A leucine on one of the target's helices lay at the heart of this site, with side chains from two helices and the tail of the starting binder gathered around it. The target was a LysR-family DNA-binding transcriptional regulator from Burkholderiales, possibly just one domain of it, and the binder was a 69-residue miniprotein.

Target sequence: MKLHQLRDFVAVASTGSLRAAARRLGLTQPSLSKSIQQLEKELGSALFERHARGAVLSFAGRAFLPRAETVLNELQRAASELQHLGGAGGHVNMAVSAAAALTALPEALTEFRRRYPDAAVRVVSGTFAVMFSELRAGALDFSIGPRPAVSLSEEFCVEQLFTNTRAVVCRAGHPLRHARSLGELTEAQWLVPGAMGLAAAEHDQVFLGLGLPVPRSVVQCEYPTALLSLLARTDMLAIVPRQYADARPFDSFLVEIPIGETLPGAEIVLIAKAAMPLTPAAEHMLTLLRRHIEYHVTAHRGGTQP

Starting binder: SFFFNFSEDDDDSDANYREAIRALLYSDDPKIKKKALKVFGRRKGLDVDDPEEAKEAFQEMLLDRNIFA

Predicted structure:
């Protein structure tokens, strides 16, 4: 099994087309097709469906793809580490949730770039499924976000960073900005950050769990930029991470409604692949993120706790 | 424990589906969870007599959550 065969397979799988993959790799289609056939012969299984239009992965292809990606990414990481030994370069690929992005990321990244001005930094968000896939493949160095509601295998290291609290947030100057209970807010217009199924059910539970009627006027919003724009420019309310009201510059135009009830929070965790050591640049970024998270937590002392 | 108000029969409304999901998330009662799995599985086009397929689909739904929100 040859390294170029893995590269060729991954390119065909990602583009869905032998023609597009051949163009990306600078190969002829016959050359690429021969490379795939040799890999399939060596593995004893077809990696693509024989009669599909385009390049559709078989069952074996879907099982092999994450393994091939892991091998290629690990070699690229190793080569990158050698090229940047003792230097100010490298790569950091990380996923961050809203809580980490609003508390620590700007300060940590600003400080990181002083030490590593030439490092390539990729900041993403996505689903848990995508995050775990990219961590397994070595495409992400680490993830900082809510603890997933599923069991994690021992292939991952998990570290709790802080418990994030949620608040009811509205625009500055909102007529209900001084409300002291969630019951005063049931007739308002609500934004629900997330999809109709899970996020809507969790939103209903906040009210029903307190013996309150569910709000009838609800807007589902899966788009963080739209959520922020709607919060800032309408009378809609949302239950969001407290940092939406606490972090600059948002604290100048969003405010927390000081309800007496404690809203459900989330444990914010660091997740990394256990068998994959961090590069020096990734470890430095993580150190800075931990430090600035700690500064934020210390400065706000739990927000709703004495 | 919490009160859950959904029909396991012929109610295909979004409200009924959302209540079934809430039961899957928050109920401690195996009987309520079994009924909620039937509603969830039916909405997903699964065999309502196979609770393991519905359980797997619900775990996949949990993994499809975005970490940003």
């Amino acid at each position: 099994m040859k390294l170029h065969q893995l590269r060729d397979f991954v390119a065909v799988a990602s583009t869905g087309s032998l023609r597009a993959a051949a163009r990306r790799l600078g190969l002829t289609q016959p050359s690429l097709s021969k490379s795939i056939q040799q890999l399939e012969k060596e593995l004893g299984s077809a990696l693509f469906e024989r009669h599909a239009r385009g390049a559709v992965l078989s069952f074996a292809g879907r099982a092999f793809l994450p393994r091939a990606e892991t091998v290629l990414n690990e070699l690229q990481r190793a080569a990158s580490e050698l090229q940047h030994l003792g230097g100010a370069g490298g790569h950091v690929n990380m996923a961050v949730s809203a809580a980490a992005a609003l508390t620590a990321l700007p300060e940590a990244l600003t400080e990181f770039r002083r030490r590593y001005p030439d490092a390539a930094v990729r900041v993403v968000s996505g689903t848990f499924a995508v995050m775990f896939s990219e961590l397994r493949a070595g495409a992400l160095d680490f993830s900082i976000g809510p603890r997933p509601a599923v069991s994690l295998s021992e292939e991952f290291c998990v570290e709790q960073l802080f418990t994030n609290t949620r608040a009811v947030v509205c625009r500055a100057g909102h007529p209900l900005r001084h409300a002291r209970s969630l019951g005063e807010l049931t007739e308002a217009q609500w934004l629900v950050p997330g999809a109709m199924g899970l996020a809507a059910a969790e939103h209903d539970q906040v009210f029903l769990g307190l013996g309150l009627p569910v709000p009838r006027s609800v807007v589902q919003c899966e788009y963080p930029t739209a959520l922020l724009s709607l919060l800032a420019r309408t009378d809609m309310l949302a239950i969001v991470p407290r940092q939406y009201a606490d972090a600059r510059p948002f604290d100048s135009f969003l405010v927390e409604i000081p309800i007496g009830e404690t809203l459900p929070g989330a444990e914010i965790v660091l997740i990394a692949k256990a068998a994959m050591p961090l590069t020096p640049a990734a470890e430095h970024m993580l150190t800075l993120l931990r430090r600035h998270i700690e500064y934020h937590v210390t400065a706000h002392r739990g927000g709703t706790q004495p | 424990s919490f009160f859950f108000n959904f029909s396991e029969d012929d109610d295909d409304s979004d409200a009924n589906y959302r209540e079934a999901i809430r039961a899957l998330l928050y109920s401690d009662d195996p009987k309520i969870k079994k009924k909620a799995l039937k509603v969830f599985g039916r909405r997903k086009g699964l065999d309502v007599d196979d609770p393991e397929e519905a359980k797997e689909a619900f775990q996949e739904m949990l993994l499809d959550r975005n970490i940003f929100a």

Every interface described here was generated by a model, and every effect on binding was predicted from those structures rather than measured.

That leucine was Leu198. The binder's first helix ran along the target from Gly197 to Leu208, its third helix reached Phe128 and Ala129, and its tail extended toward Arg166 and Pro224. Each mutant was built on and compared with the template, meaning the best design up to that point.

The binder mutation Arg22→Met was predicted to diminish binding sharply. From the first helix, the arginine had lain against target Asp204, Gln205 and Leu208 and hydrogen-bonded to Gln205. Methionine touched Ala201, Glu202 and Gln205 but made no such bond, and binder Tyr26 lost its contacts with the latter two. This polar patch seemed to suit a long side chain with a hydrogen-bonding tip.

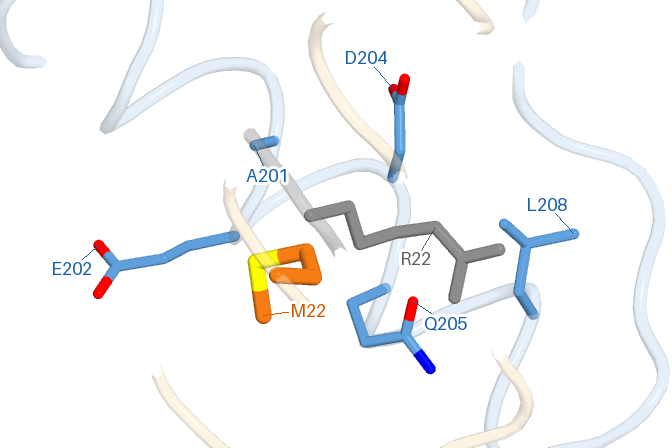
Arg22→Met near target Asp204, Gln205 and Leu208, with the old side chain in gray, the new one in orange and target residues in blue. In every panel, a dashed line is a polar contact in that particular model; the text counts only contacts that most of the models share.

Arg65→Gln/Ile67→Phe, in the tail, ranked worse than the template. Glutamine kept the backbone hydrogen bond to target Phe128 but gave up the salt bridge to Glu202. Phenylalanine reached further than isoleucine, adding target residues such as Ser97 and Ile144, while binder Asn66 let go of target Ser125 and Gly126. The lost polar contacts may have outweighed the added packing, although neither mutation was tested alone.

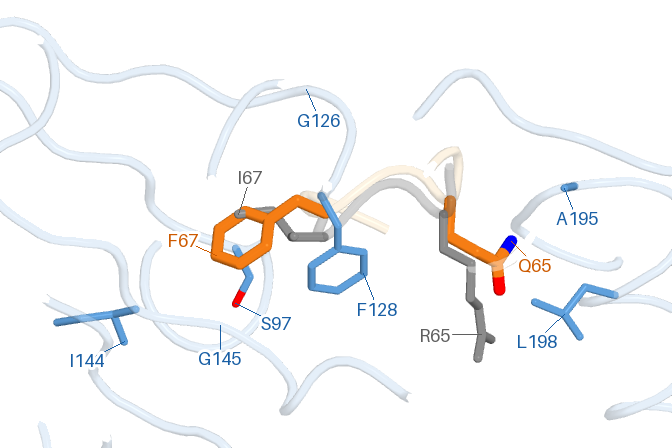
Arg65→Gln/Ile67→Phe among target Ser97, Gly126, Phe128, Ile144 and Leu198.

Asp64→Asn, at the end of the third helix, was predicted to be harmless but no help. Aspartate had only grazed target Thr127, and asparagine grazed Thr127 and Ala129, so the charge appeared to matter little there. The starting design remained the template.

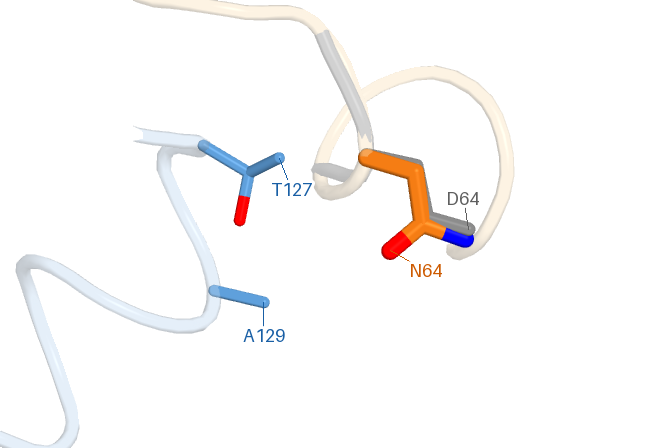
Asp64→Asn beside target Thr127 and Ala129.

Arg18→Ile, in the first helix, was predicted to boost binding. Arginine had rested on target Ala200 and Ala201 and formed a salt bridge with Asp204. Isoleucine gave up the bridge, kept both alanines and added Met196. A compact hydrophobic side chain probably matched this nonpolar patch well enough to repay the lost charge pair. This mutant became the template.

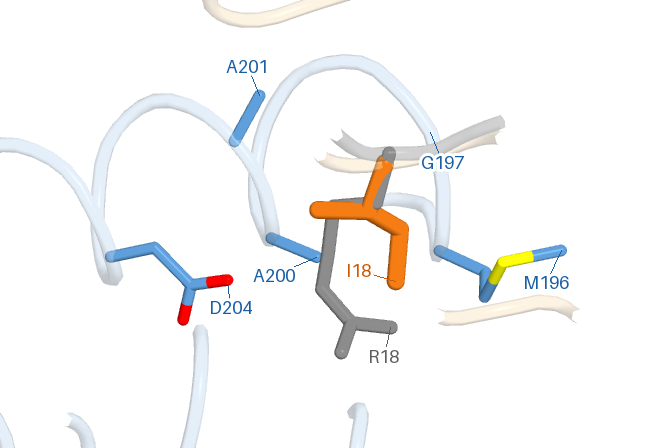
Arg18→Ile with target Met196, Ala200, Ala201 and Asp204.

Tyr17→Trp ranked about level with the template and was not kept. The larger ring shifted this first-helix position from target Met196 to Gly197, and binder Asp14 also lost touch with Met196. The extra bulk apparently just exchanged one contact for another.

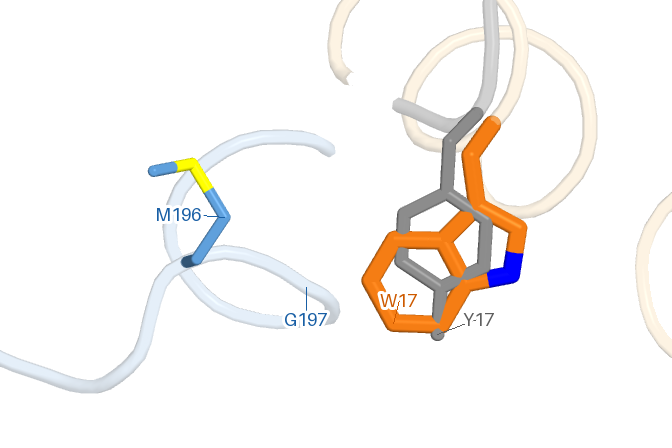
Tyr17→Trp next to target Met196 and Gly197.

Phe2→Tyr, in the binder's N-terminal loop, was computed to be neutral and was not carried forward. Phenylalanine had leaned on target Gln205 and Gly209, whereas tyrosine found no lasting partner. Those contacts therefore seemed to contribute little.

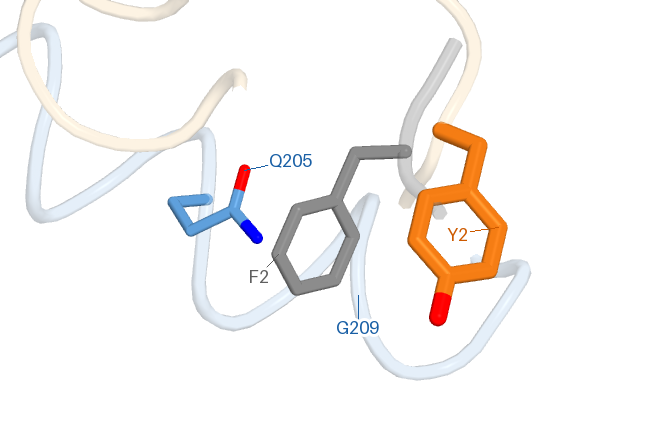
Phe2→Tyr with target Gln205 and Gly209.

Arg22→Leu/Tyr26→Gln ranked far worse. In the template, both first-helix residues had met target Gln205, the arginine through a hydrogen bond. The mutant could not be placed reliably on the target, so its contacts were unknown. Leucine's inability to form that bond was a plausible cause, but the loss of the tyrosine ring could also have contributed.

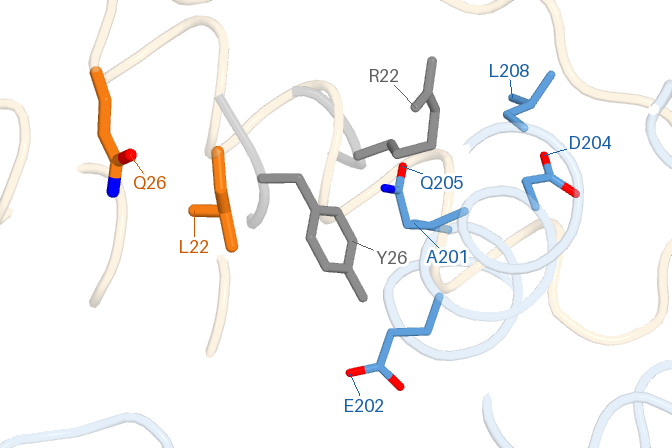
Arg22→Leu/Tyr26→Gln, overlaid on the template's pose, near target Glu202, Asp204, Gln205 and Leu208.

Leu25→Asp, also in the first helix, was computed to be strongly unfavorable. The binder's leucine had packed against target Leu198, which aspartate scarcely reached. The mutation likely both removed a hydrophobic contact and put a carboxylate, which is costly to strip of water, beside a nonpolar side chain.

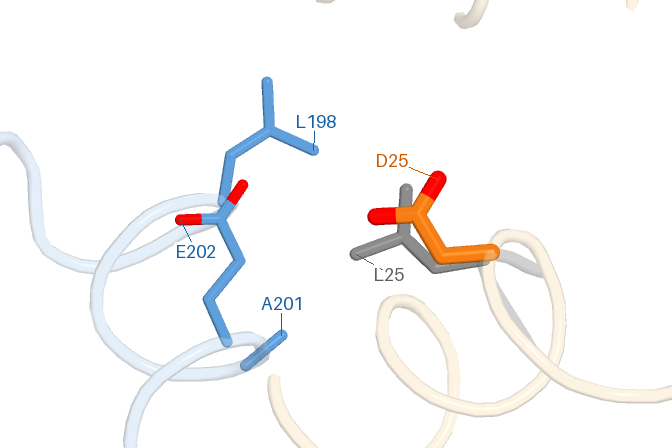
Leu25→Asp with target Leu198, Ala201 and Glu202.

Asp64→Met/Phe68→Trp was predicted to be helpful. In the tail, phenylalanine had contacted target Ala98, Ser125 and Pro224, with a backbone hydrogen bond to Ala98. Tryptophan instead lay against Pro193, Glu222, Tyr223 and Pro224, and binder Ala69 also gained Pro193, although binder Phe58 and Asn66 lost contacts. Methionine only brushed target Thr127, Ala129 and Ala195. A broad indole meeting proline and tyrosine rings offered a reasonable explanation, but no mutant separated the two mutations. Both joined Ile18 in the template.

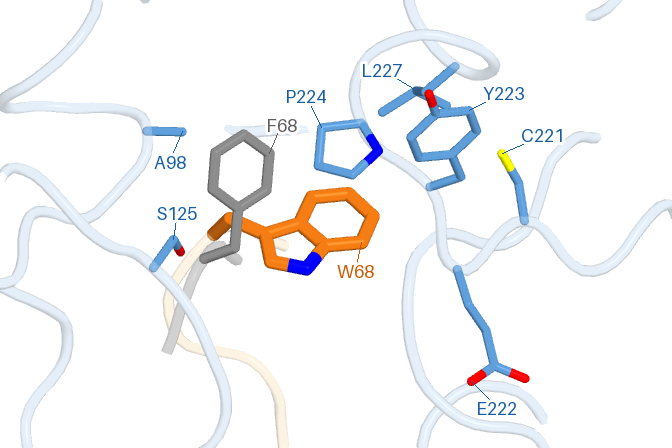
Phe68→Trp among target Ala98, Ser125, Glu222, Tyr223 and Pro224.

Arg22→Phe/Leu62→Arg was predicted to be very harmful. No dependable bound arrangement emerged, leaving only the old contacts to reason from. Phenylalanine could not replace the arginine's hydrogen bond to target Gln205, and the third-helix mutation introduced a charge where leucine had touched the nonpolar target residues Val150 and Leu198. Either could have been responsible.

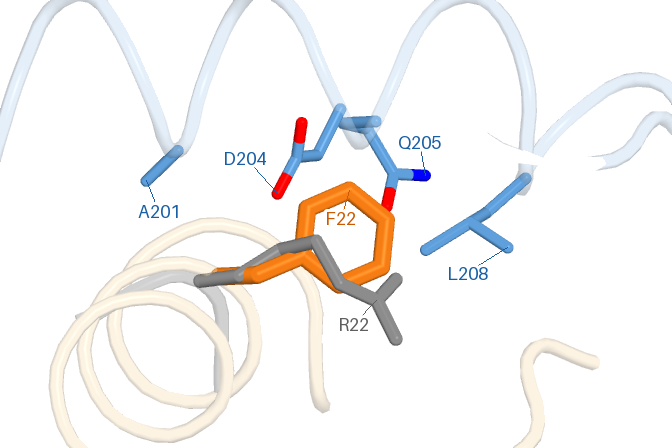
Arg22→Phe, superimposed on the template's pose, with target Ala201, Asp204, Gln205 and Leu208.

With Ile18→Arg/Arg65→Gln, the design ranked worse. The restored Arg18 regained its salt bridge to target Asp204, while Gln65 replaced the salt bridge to target Glu202 with a hydrogen bond. Binder Glu19 also came close to the like-charged Asp204. Since arginine had already ranked below isoleucine at position 18, the share due to Gln65 was uncertain.

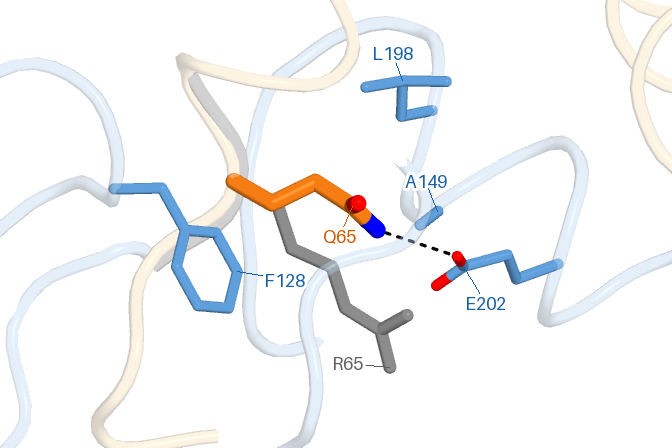
Arg65→Gln near target Phe128, Leu198 and Glu202.

Ile18→Arg/Tyr26→Lys was computed to be highly unfavorable. Arg18 again paired with target Asp204, but binder Arg22 lost its packing against Ala201 and Asp204. Lysine made no stable contact where tyrosine had rested on target Gln205. The drop exceeded that of the previous mutant, which shared the reversion, suggesting that the ring at position 26 mattered.

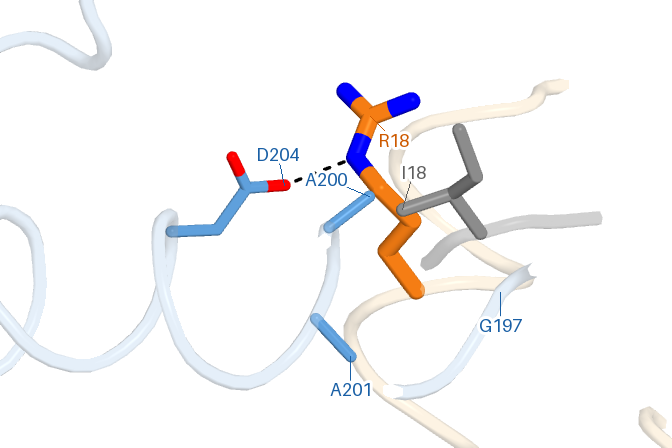
Ile18→Arg beside target Gly197, Ala200, Ala201 and Asp204.

Arg22→Phe/Ala69→Tyr was predicted to diminish binding greatly. Phe22 retained only a contact with target Gln205, without the hydrogen bond. At the C-terminus, Tyr69 kept the backbone bond to target Arg166 and spread over Pro193, Pro224 and Leu227, but binder Trp68 lost Pro193, Glu222 and Tyr223. The neighboring rings may have competed for one surface, compounding the loss of Arg22.

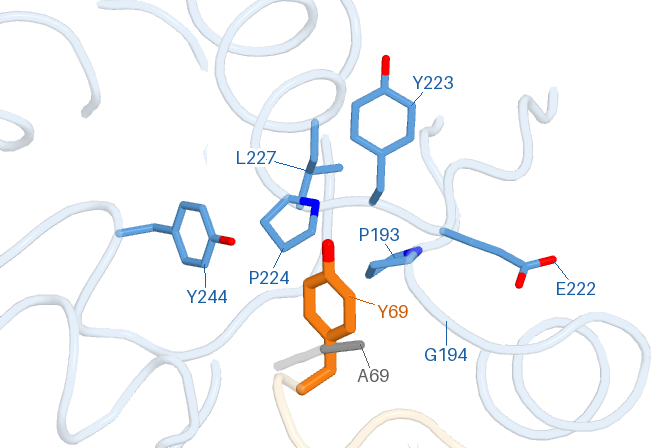
Ala69→Tyr among target Pro193, Glu222, Tyr223, Pro224 and Leu227.

The Leu63→Ala/Ala69→Gly mutant ranked much worse, and its position on the target was left unresolved. In the third helix, Leu63 had nestled among target Phe128, Ala129, Phe132 and Val150, its backbone hydrogen-bonded to the first two. Alanine would fill much less of that hydrophobic space, and glycine might loosen the terminus that had bonded to target Arg166. The two effects could not be told apart.

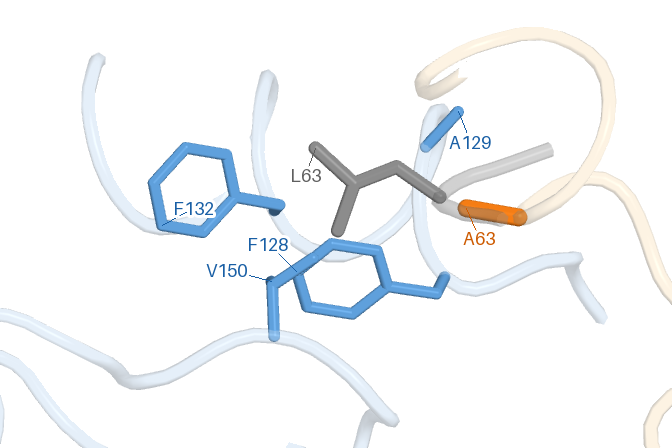
Leu63→Ala with target Phe128, Ala129, Phe132 and Val150.

Phe2→Ala/Arg22→Lys was predicted to be severely harmful. Ala2 had no persistent contact with the target. Lysine touched target Ala201 and formed a salt bridge with Asp204, but lost Leu208 and the hydrogen bond to Gln205, while binder Glu19 again approached Asp204. Because Phe2→Tyr had shed the same position-2 contacts without penalty, lysine was the likelier cause. Positive charge alone apparently could not stand in for arginine's reach and flat guanidinium group.

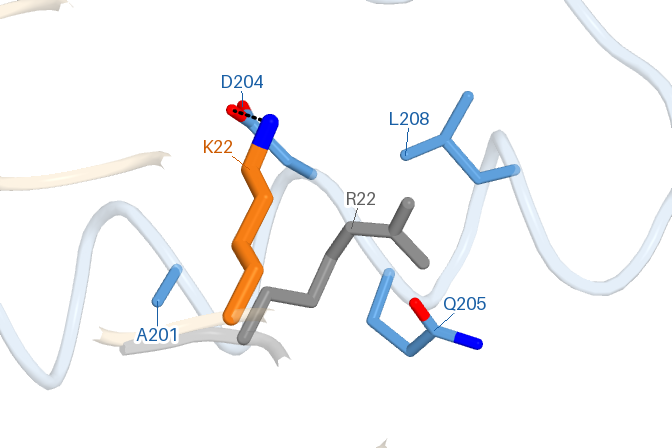
Arg22→Lys near target Ala201, Asp204, Gln205 and Leu208.

The best design overall carried Arg18→Ile/Asp64→Met/Phe68→Trp. It ranked better than the starting binder, and its interface was predicted with confidence.

Final binder: SFFFNFSEDDDDSDANYIEAIRALLYSDDPKIKKKALKVFGRRKGLDVDDPEEAKEAFQEMLLMRNIWA

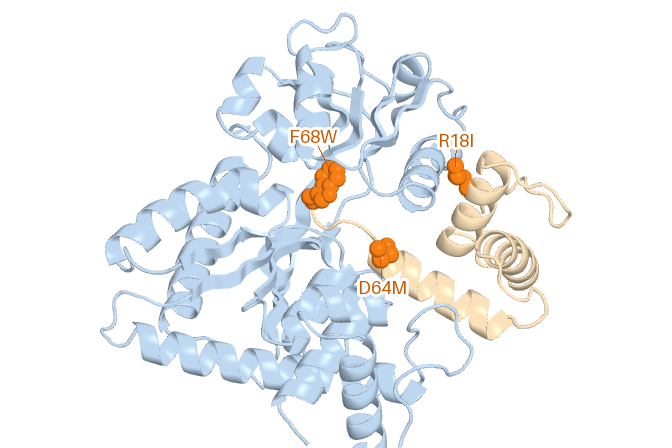
The whole final complex, with the target in pale blue, the binder in pale orange and the side chains changed by Arg18→Ile/Asp64→Met/Phe68→Trp as orange spheres.

The predictions favored a binder that covered target Leu198 and its nonpolar neighbors with hydrophobic side chains, notably leucine at binder position 25 and isoleucine at 18. They also favored arginine at 22, hydrogen-bonded to target Gln205. Every mutant lacking it ranked far worse, although only methionine was tested alone.

Paired mutations gave less direct support for keeping binder Tyr26 against target Gln205, Leu62 and Leu63 on the hydrophobic surface around Val150, and Arg65 opposite Glu202. In the tail, the preferred combination was Ile67 and a large Trp68 followed by a small Ala69. Binder positions 2, 17 and 64 tolerated the conservative mutations tried. The predictions argued against an acidic side chain at 25 and, more tentatively, against a charge at 62, a smaller residue at 63 or a second large ring at 69. An extra salt bridge to target Asp204 never made up for what was lost with it.